Engineer: The target is a COG4315 family predicted lipoprotein from Aestuariimicrobium, or possibly one domain of it: MSDTSLGSIVVDGTGMTLYMFTKDAPDTSACEGDCLVKWPPLLGKPKAGAGVDDSKLGSFTRKDGREQATYNGWPLYYWFNDKAKGDTTGQNVGSVWFVLDRDGNPIKK

The starting design is a 78-residue minibinder: QSPTEHMAQRMAEANAVEVVERVKRGEDPRRAFEEADARVVRIVREVSSDRPTRELLALNRRYMWRLVQEAARELASQ

How does it sit?

Analyst: Every structure and binding verdict here comes from computation, not experiment. The binder's first helix lies across the target's Tyr78, Trp79 and Phe80 loop and reaches Pro40, Pro41 and Arg66. Its second helix meets that loop too, along with a target helix carrying Asp34, Val37 and Lys38. Its third touches the target's Phe80 and Lys83.

Engineer: Would swapping the starting design for a Met7Val and Ile43Tyr mutant improve predicted binding?

Analyst: No, a large setback. In the first helix, Met7 spans the target's Tyr78, Trp79 and Phe80, while the shorter valine reaches only Phe80. In the second, Tyr43 hydrogen-bonds to the target's Asp34 but gives up Lys38. Either mutation could be responsible.

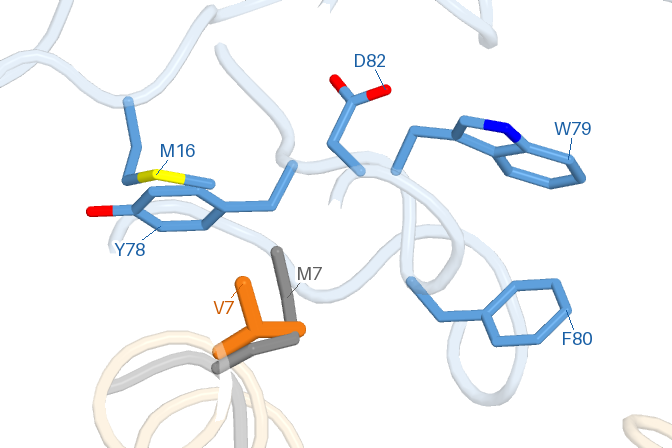
Met7Val beside the target's Tyr78, Trp79 and Phe80, with the old side chain gray, the new one orange and target residues blue. Throughout, dashed lines are the polar contacts of just the one model drawn; a bond that most other predictions lack is treated as absent in the text.

Engineer: After Arg39His and Ile43Pro, is the binder expected to attach better?

Analyst: No, less well. Arg39, in the second helix, forms a salt bridge with the target's Asp34 and a hydrogen bond to the Gly33 backbone; histidine makes neither. Pro43 keeps isoleucine's partners, though proline may strain the helix. The two effects can't be separated.

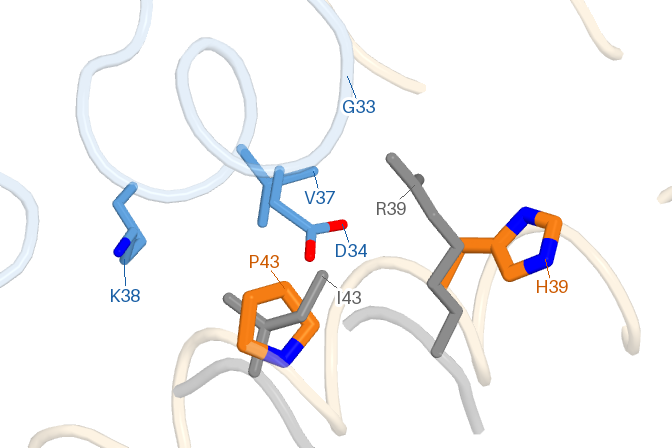
Arg39His and Ile43Pro near the target's Gly33, Asp34, Val37 and Lys38.

Engineer: Is predicted binding better with Val47Ile?

Analyst: No, about the same. This second-helix residue stays against the target's Phe80 and exchanges Trp79 for Lys38, apparently an even trade. The starting design remains the incumbent.

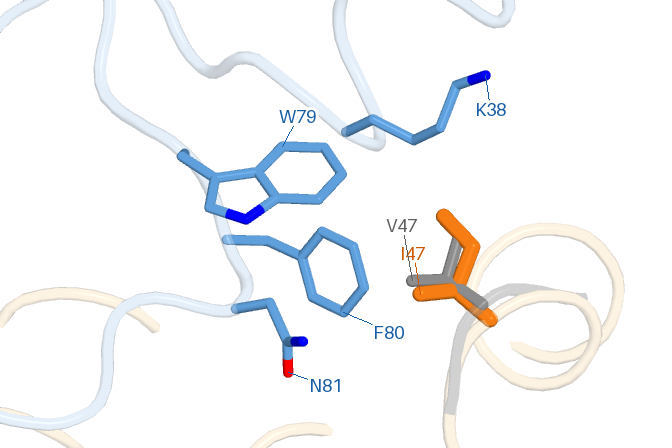
Val47Ile with the target's Lys38, Trp79 and Phe80.

Engineer: Would a Pro3Leu and Met7Val mutant be a predicted improvement?

Analyst: No, a large setback. Near the binder's N-terminus, Leu3 adds the target's Met16 and Lys85 to proline's contact with Ala84. Val7 picks up Met16 but again loses Tyr78 and Trp79. Both mutants carrying Val7 fare badly, which suggests methionine's reach matters, though neither isolates it.

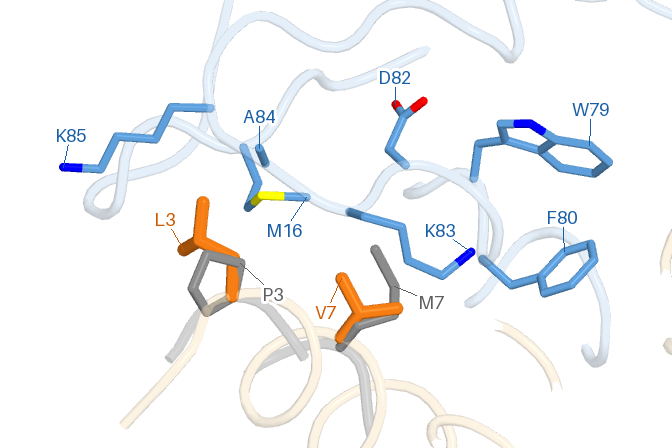
Pro3Leu and Met7Val among the target's Met16, Trp79, Phe80, Ala84 and Lys85.

Engineer: With Val17Gln and Ala36Arg, does the modelled binder attach better?

Analyst: Yes, it does, and this mutant becomes the incumbent. Gln17, in the first helix, rests against the target's Arg66 as valine does. In the second helix, Ala36 has no lasting contact, whereas Arg36 forms a salt bridge with the target's Asp34 and takes over the Gly33 backbone hydrogen bond from the binder's Arg39. The added charge pairing is a plausible cause, but Gln17 may contribute.

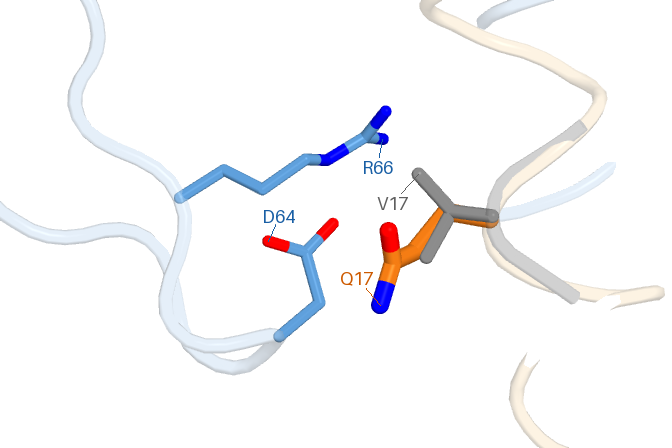
Val17Gln beside the target's Asp64 and Arg66.

Engineer: Is the binder predicted to bind better with Ala14Ile?

Analyst: No, worse. Ala14, in the first helix, nestles against the target's Pro40 and Pro41, with a backbone hydrogen bond to Arg66. Isoleucine gains the target's Leu36 but loses Pro40 and that bond, while the binder's Met11 and Asn15 also lose contacts. The extra bulk probably pushes the helix away.

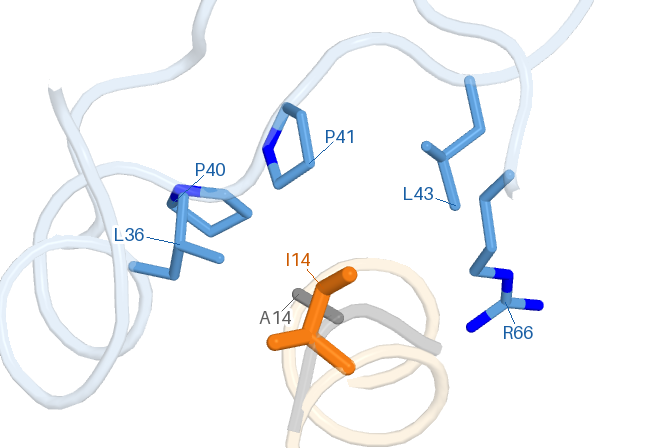
Ala14Ile with the target's Leu36, Pro40, Pro41 and Arg66.

Engineer: Would replacing the incumbent with Asp50Leu help, by the predictions?

Analyst: No, it's a large setback. Asp50, in the loop before the binder's third helix, only grazes the target's Lys83. Leucine makes no stable contact, and the binder's Pro52 loses Lys83. Such small changes hardly explain the drop; aspartate may help shape the loop or complement the nearby positive charge.

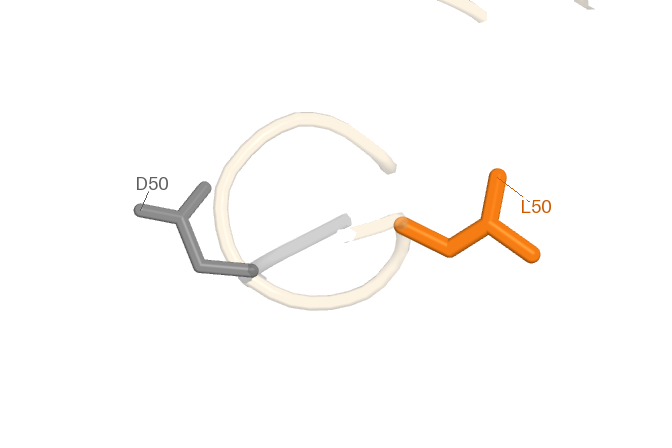
Asp50Leu, with the old binder laid onto the new pose and no target residue near enough to draw.

Engineer: After Met11Ala and Val47Glu, is attachment expected to improve?

Analyst: No, it's much poorer. Met11, in the first helix, bridges the target's Pro40 and Phe80, while alanine just brushes Pro40. Glu47 gains a salt bridge to the target's Lys38 and keeps Phe80, but loses Trp79. Lost nonpolar packing may outweigh the new charge pair, though the blame can't be divided.

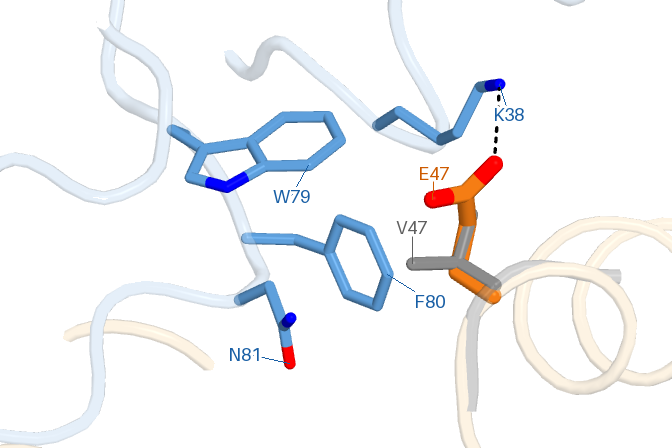
Val47Glu with the target's Lys38, Trp79 and Phe80.

Engineer: Does Arg39Val give better predicted binding?

Analyst: No, about the same. Valine gives up the salt bridge and scarcely reaches the target's Asp34. The binder's Arg36 still pairs with that aspartate, which may cover the loss. The incumbent keeps Arg39.

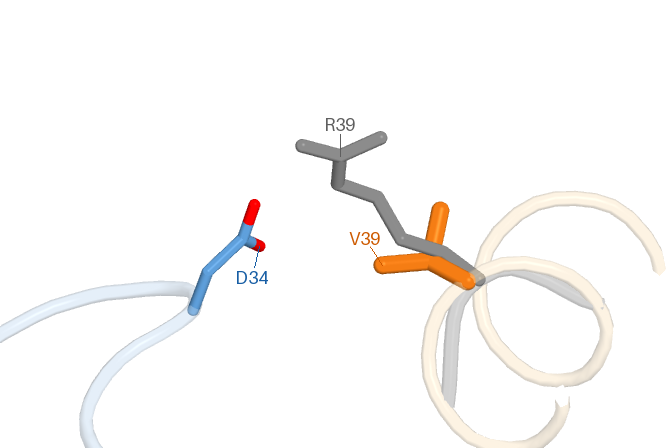
Arg39Val beside the target's Asp34.

Engineer: Would swapping in Ile43Val improve the modelled binding?

Analyst: No, a setback. Valine touches the same target residues, Asp34, Val37 and Lys38, but the binder's Asn15 loses Val37 and its Arg36 loses the salt bridge. Isoleucine's particular shape may help keep those neighbours seated.

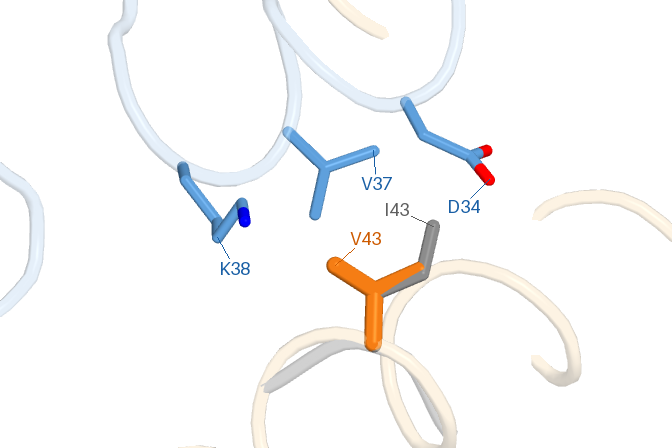
Ile43Val against the target's Asp34, Val37 and Lys38.

Engineer: With Val44Leu and Val47Ala, should the binder attach better?

Analyst: No, far less well in the prediction. Both second-helix residues still touch the target's Phe80; Leu44 adds Val37, and Ala47 loses Trp79. The binder's Met11 also comes off the target's Pro40 and Phe80, and its Asn15 off Val37. Reshaping the second helix's face seems to displace the first, through either mutation or both.

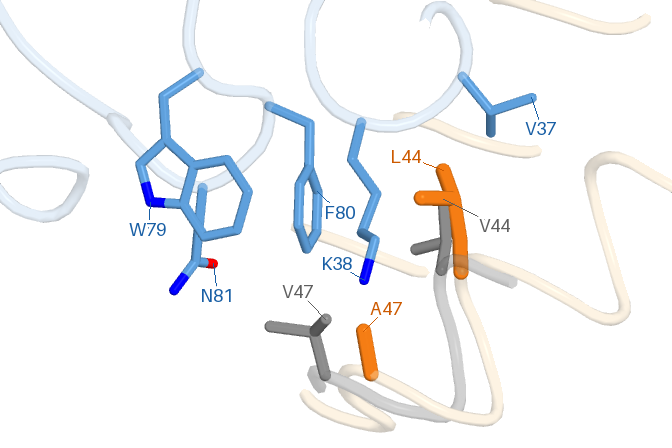
Val44Leu and Val47Ala near the target's Val37, Trp79 and Phe80.

Engineer: Is predicted binding better with Arg39His alone?

Analyst: No, worse. Histidine replaces the salt bridge to the target's Asp34 with a hydrogen bond, and the binder's Arg36 loses its bond to the target's Gly33 backbone. Since valine is tolerated here, the missing charge can't be the whole explanation; histidine may disturb its neighbour.

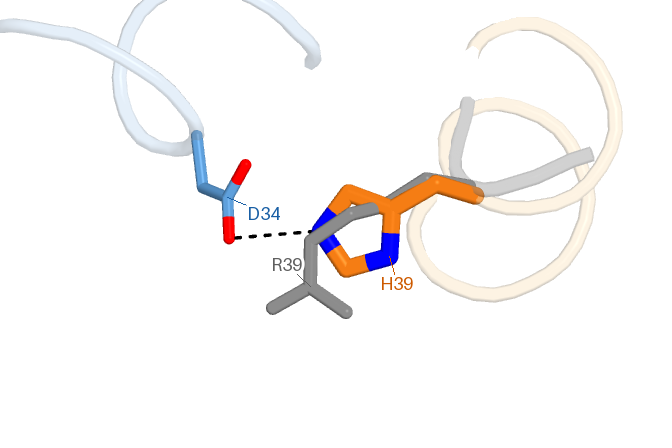
Arg39His beside the target's Asp34.

Engineer: Would His6Phe be a predicted improvement on the incumbent?

Analyst: Yes, an improvement, and it is carried forward. His6, in the first helix, hydrogen-bonds to the target's Asp12 and lies against Thr14 and Tyr78. Phenylalanine gives up Asp12 and Thr14 and settles against Met16 and Tyr78. A nonpolar ring seems to suit that methionine and tyrosine well enough to outweigh the lost bond.

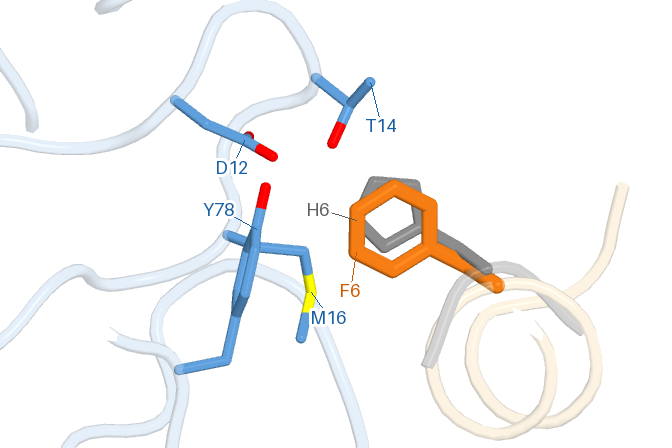
His6Phe with the target's Asp12, Thr14, Met16 and Tyr78.

Engineer: After Arg36Lys, is the binder expected to attach better?

Analyst: Yes, better, so Lys36 joins the incumbent. It keeps the salt bridge to the target's Asp34 but drops the Gly33 backbone bond, and the binder's Glu18 now sits near the like-charged Asp34. These contacts don't explain the gain, though they suggest the Gly33 bond is dispensable.

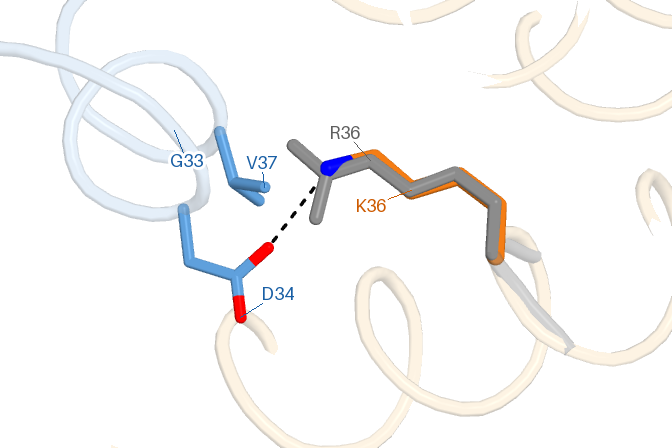
Arg36Lys near the target's Gly33, Asp34 and Val37.

Engineer: Does the modelled binder bind better with Arg39Leu?

Analyst: No, worse. Leucine hardly touches the target's Asp34, and the binder's Lys36 loses its salt bridge too, leaving the aspartate without either partner. With Arg39Val, the bridge from the binder's position 36 survives, which may account for the difference.

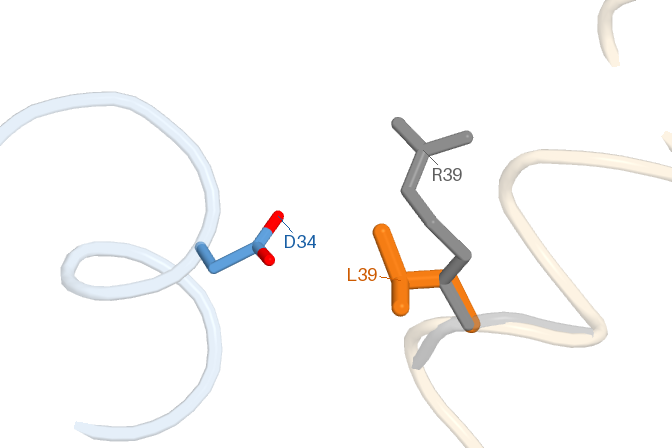
Arg39Leu beside the target's Asp34.

Engineer: Would exchanging the incumbent for Pro52Glu improve the prediction?

Analyst: No, it's a lateral change, so Pro52 stays. Both side chains lie against the target's Lys83 from the binder's third helix. Glutamate forms no salt bridge despite the opposite charge nearby.

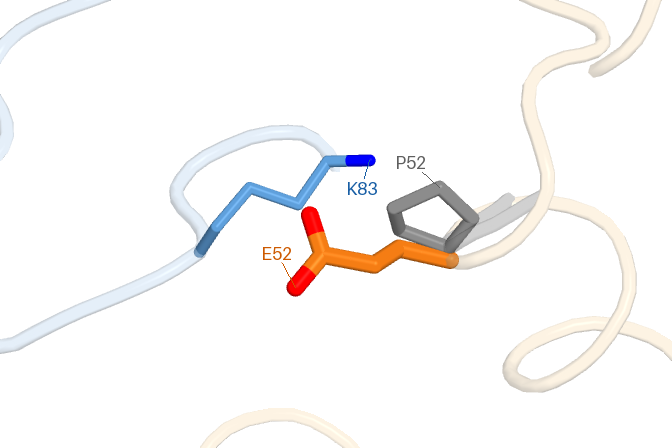
Pro52Glu beside the target's Lys83.

Engineer: After Phe6His and Lys36Glu, is attachment predicted to be better?

Analyst: No, far poorer. His6 regains the target's Asp12 and Thr14 but leaves Met16, undoing an earlier gain. Glu36 has no lasting contact and is probably repelled by the target's Asp34. The binder's Ala14 also loses the target's Pro40 and Pro41. Both mutations may contribute.

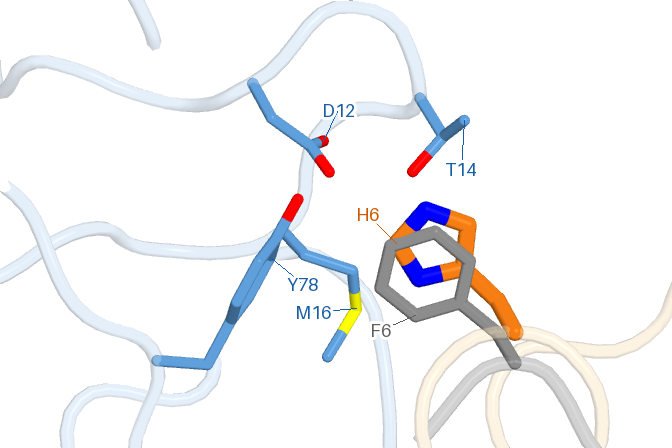
Phe6His with the target's Asp12, Thr14, Met16 and Tyr78.

Engineer: Is the binder expected to bind better with Met11Tyr and Ser48Gln?

Analyst: No, far worse. Tyr11 keeps the target's Pro40 and Phe80 and adds a hydrogen bond to the Val37 backbone. In the binder's loop, Gln48 rests on the target's Asn81, which serine only skims. However, the binder's Phe6 loses the target's Tyr78, and its Met7 loses Trp79 and Phe80. The rigid tyrosine may shift the first helix, although Gln48 can't be excluded.

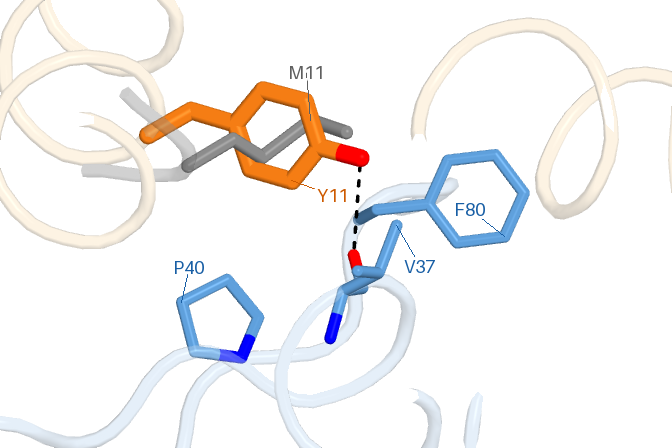
Met11Tyr with the target's Val37, Pro40 and Phe80.

Engineer: Which design is best overall?

Analyst: The one carrying His6Phe, Val17Gln and Ala36Lys relative to the start. It is predicted to bind far better, with a confidently modelled interface: QSPTEFMAQRMAEANAQEVVERVKRGEDPRRAFEEKDARVVRIVREVSSDRPTRELLALNRRYMWRLVQEAARELASQ

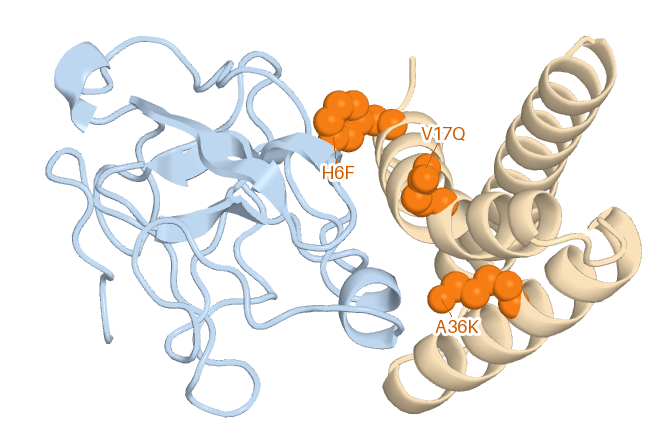
The final complex, with the target pale blue, the binder pale orange and side chains that differ from the start as orange spheres.

Engineer: What does this target want from a binder?

Analyst: The predictions favor close nonpolar packing around the target's Tyr78, Trp79, Phe80 and Pro40. On the binder, that means phenylalanine at 6, flexible methionines at 7 and 11, a small alanine at 14, valine at 44, and valine or isoleucine at 47. The evidence for 7, 11 and 44 comes only from paired mutations. Isoleucine at 43 is favored against the target's Asp34, Val37 and Lys38.

They also favor positive charge facing the target's Asp34, with lysine preferred to arginine at binder position 36 and arginine retained at 39. Aspartate is favored over leucine at the binder's 50, Gln17 comes without separate evidence, and position 52 accepts proline or glutamate.

They argue against bulk at the binder's 14, histidine or leucine at 39, and probably an acid at 36. A new hydrogen bond or salt bridge appears to be poor compensation whenever the binder loses its packing on the target's aromatic loop.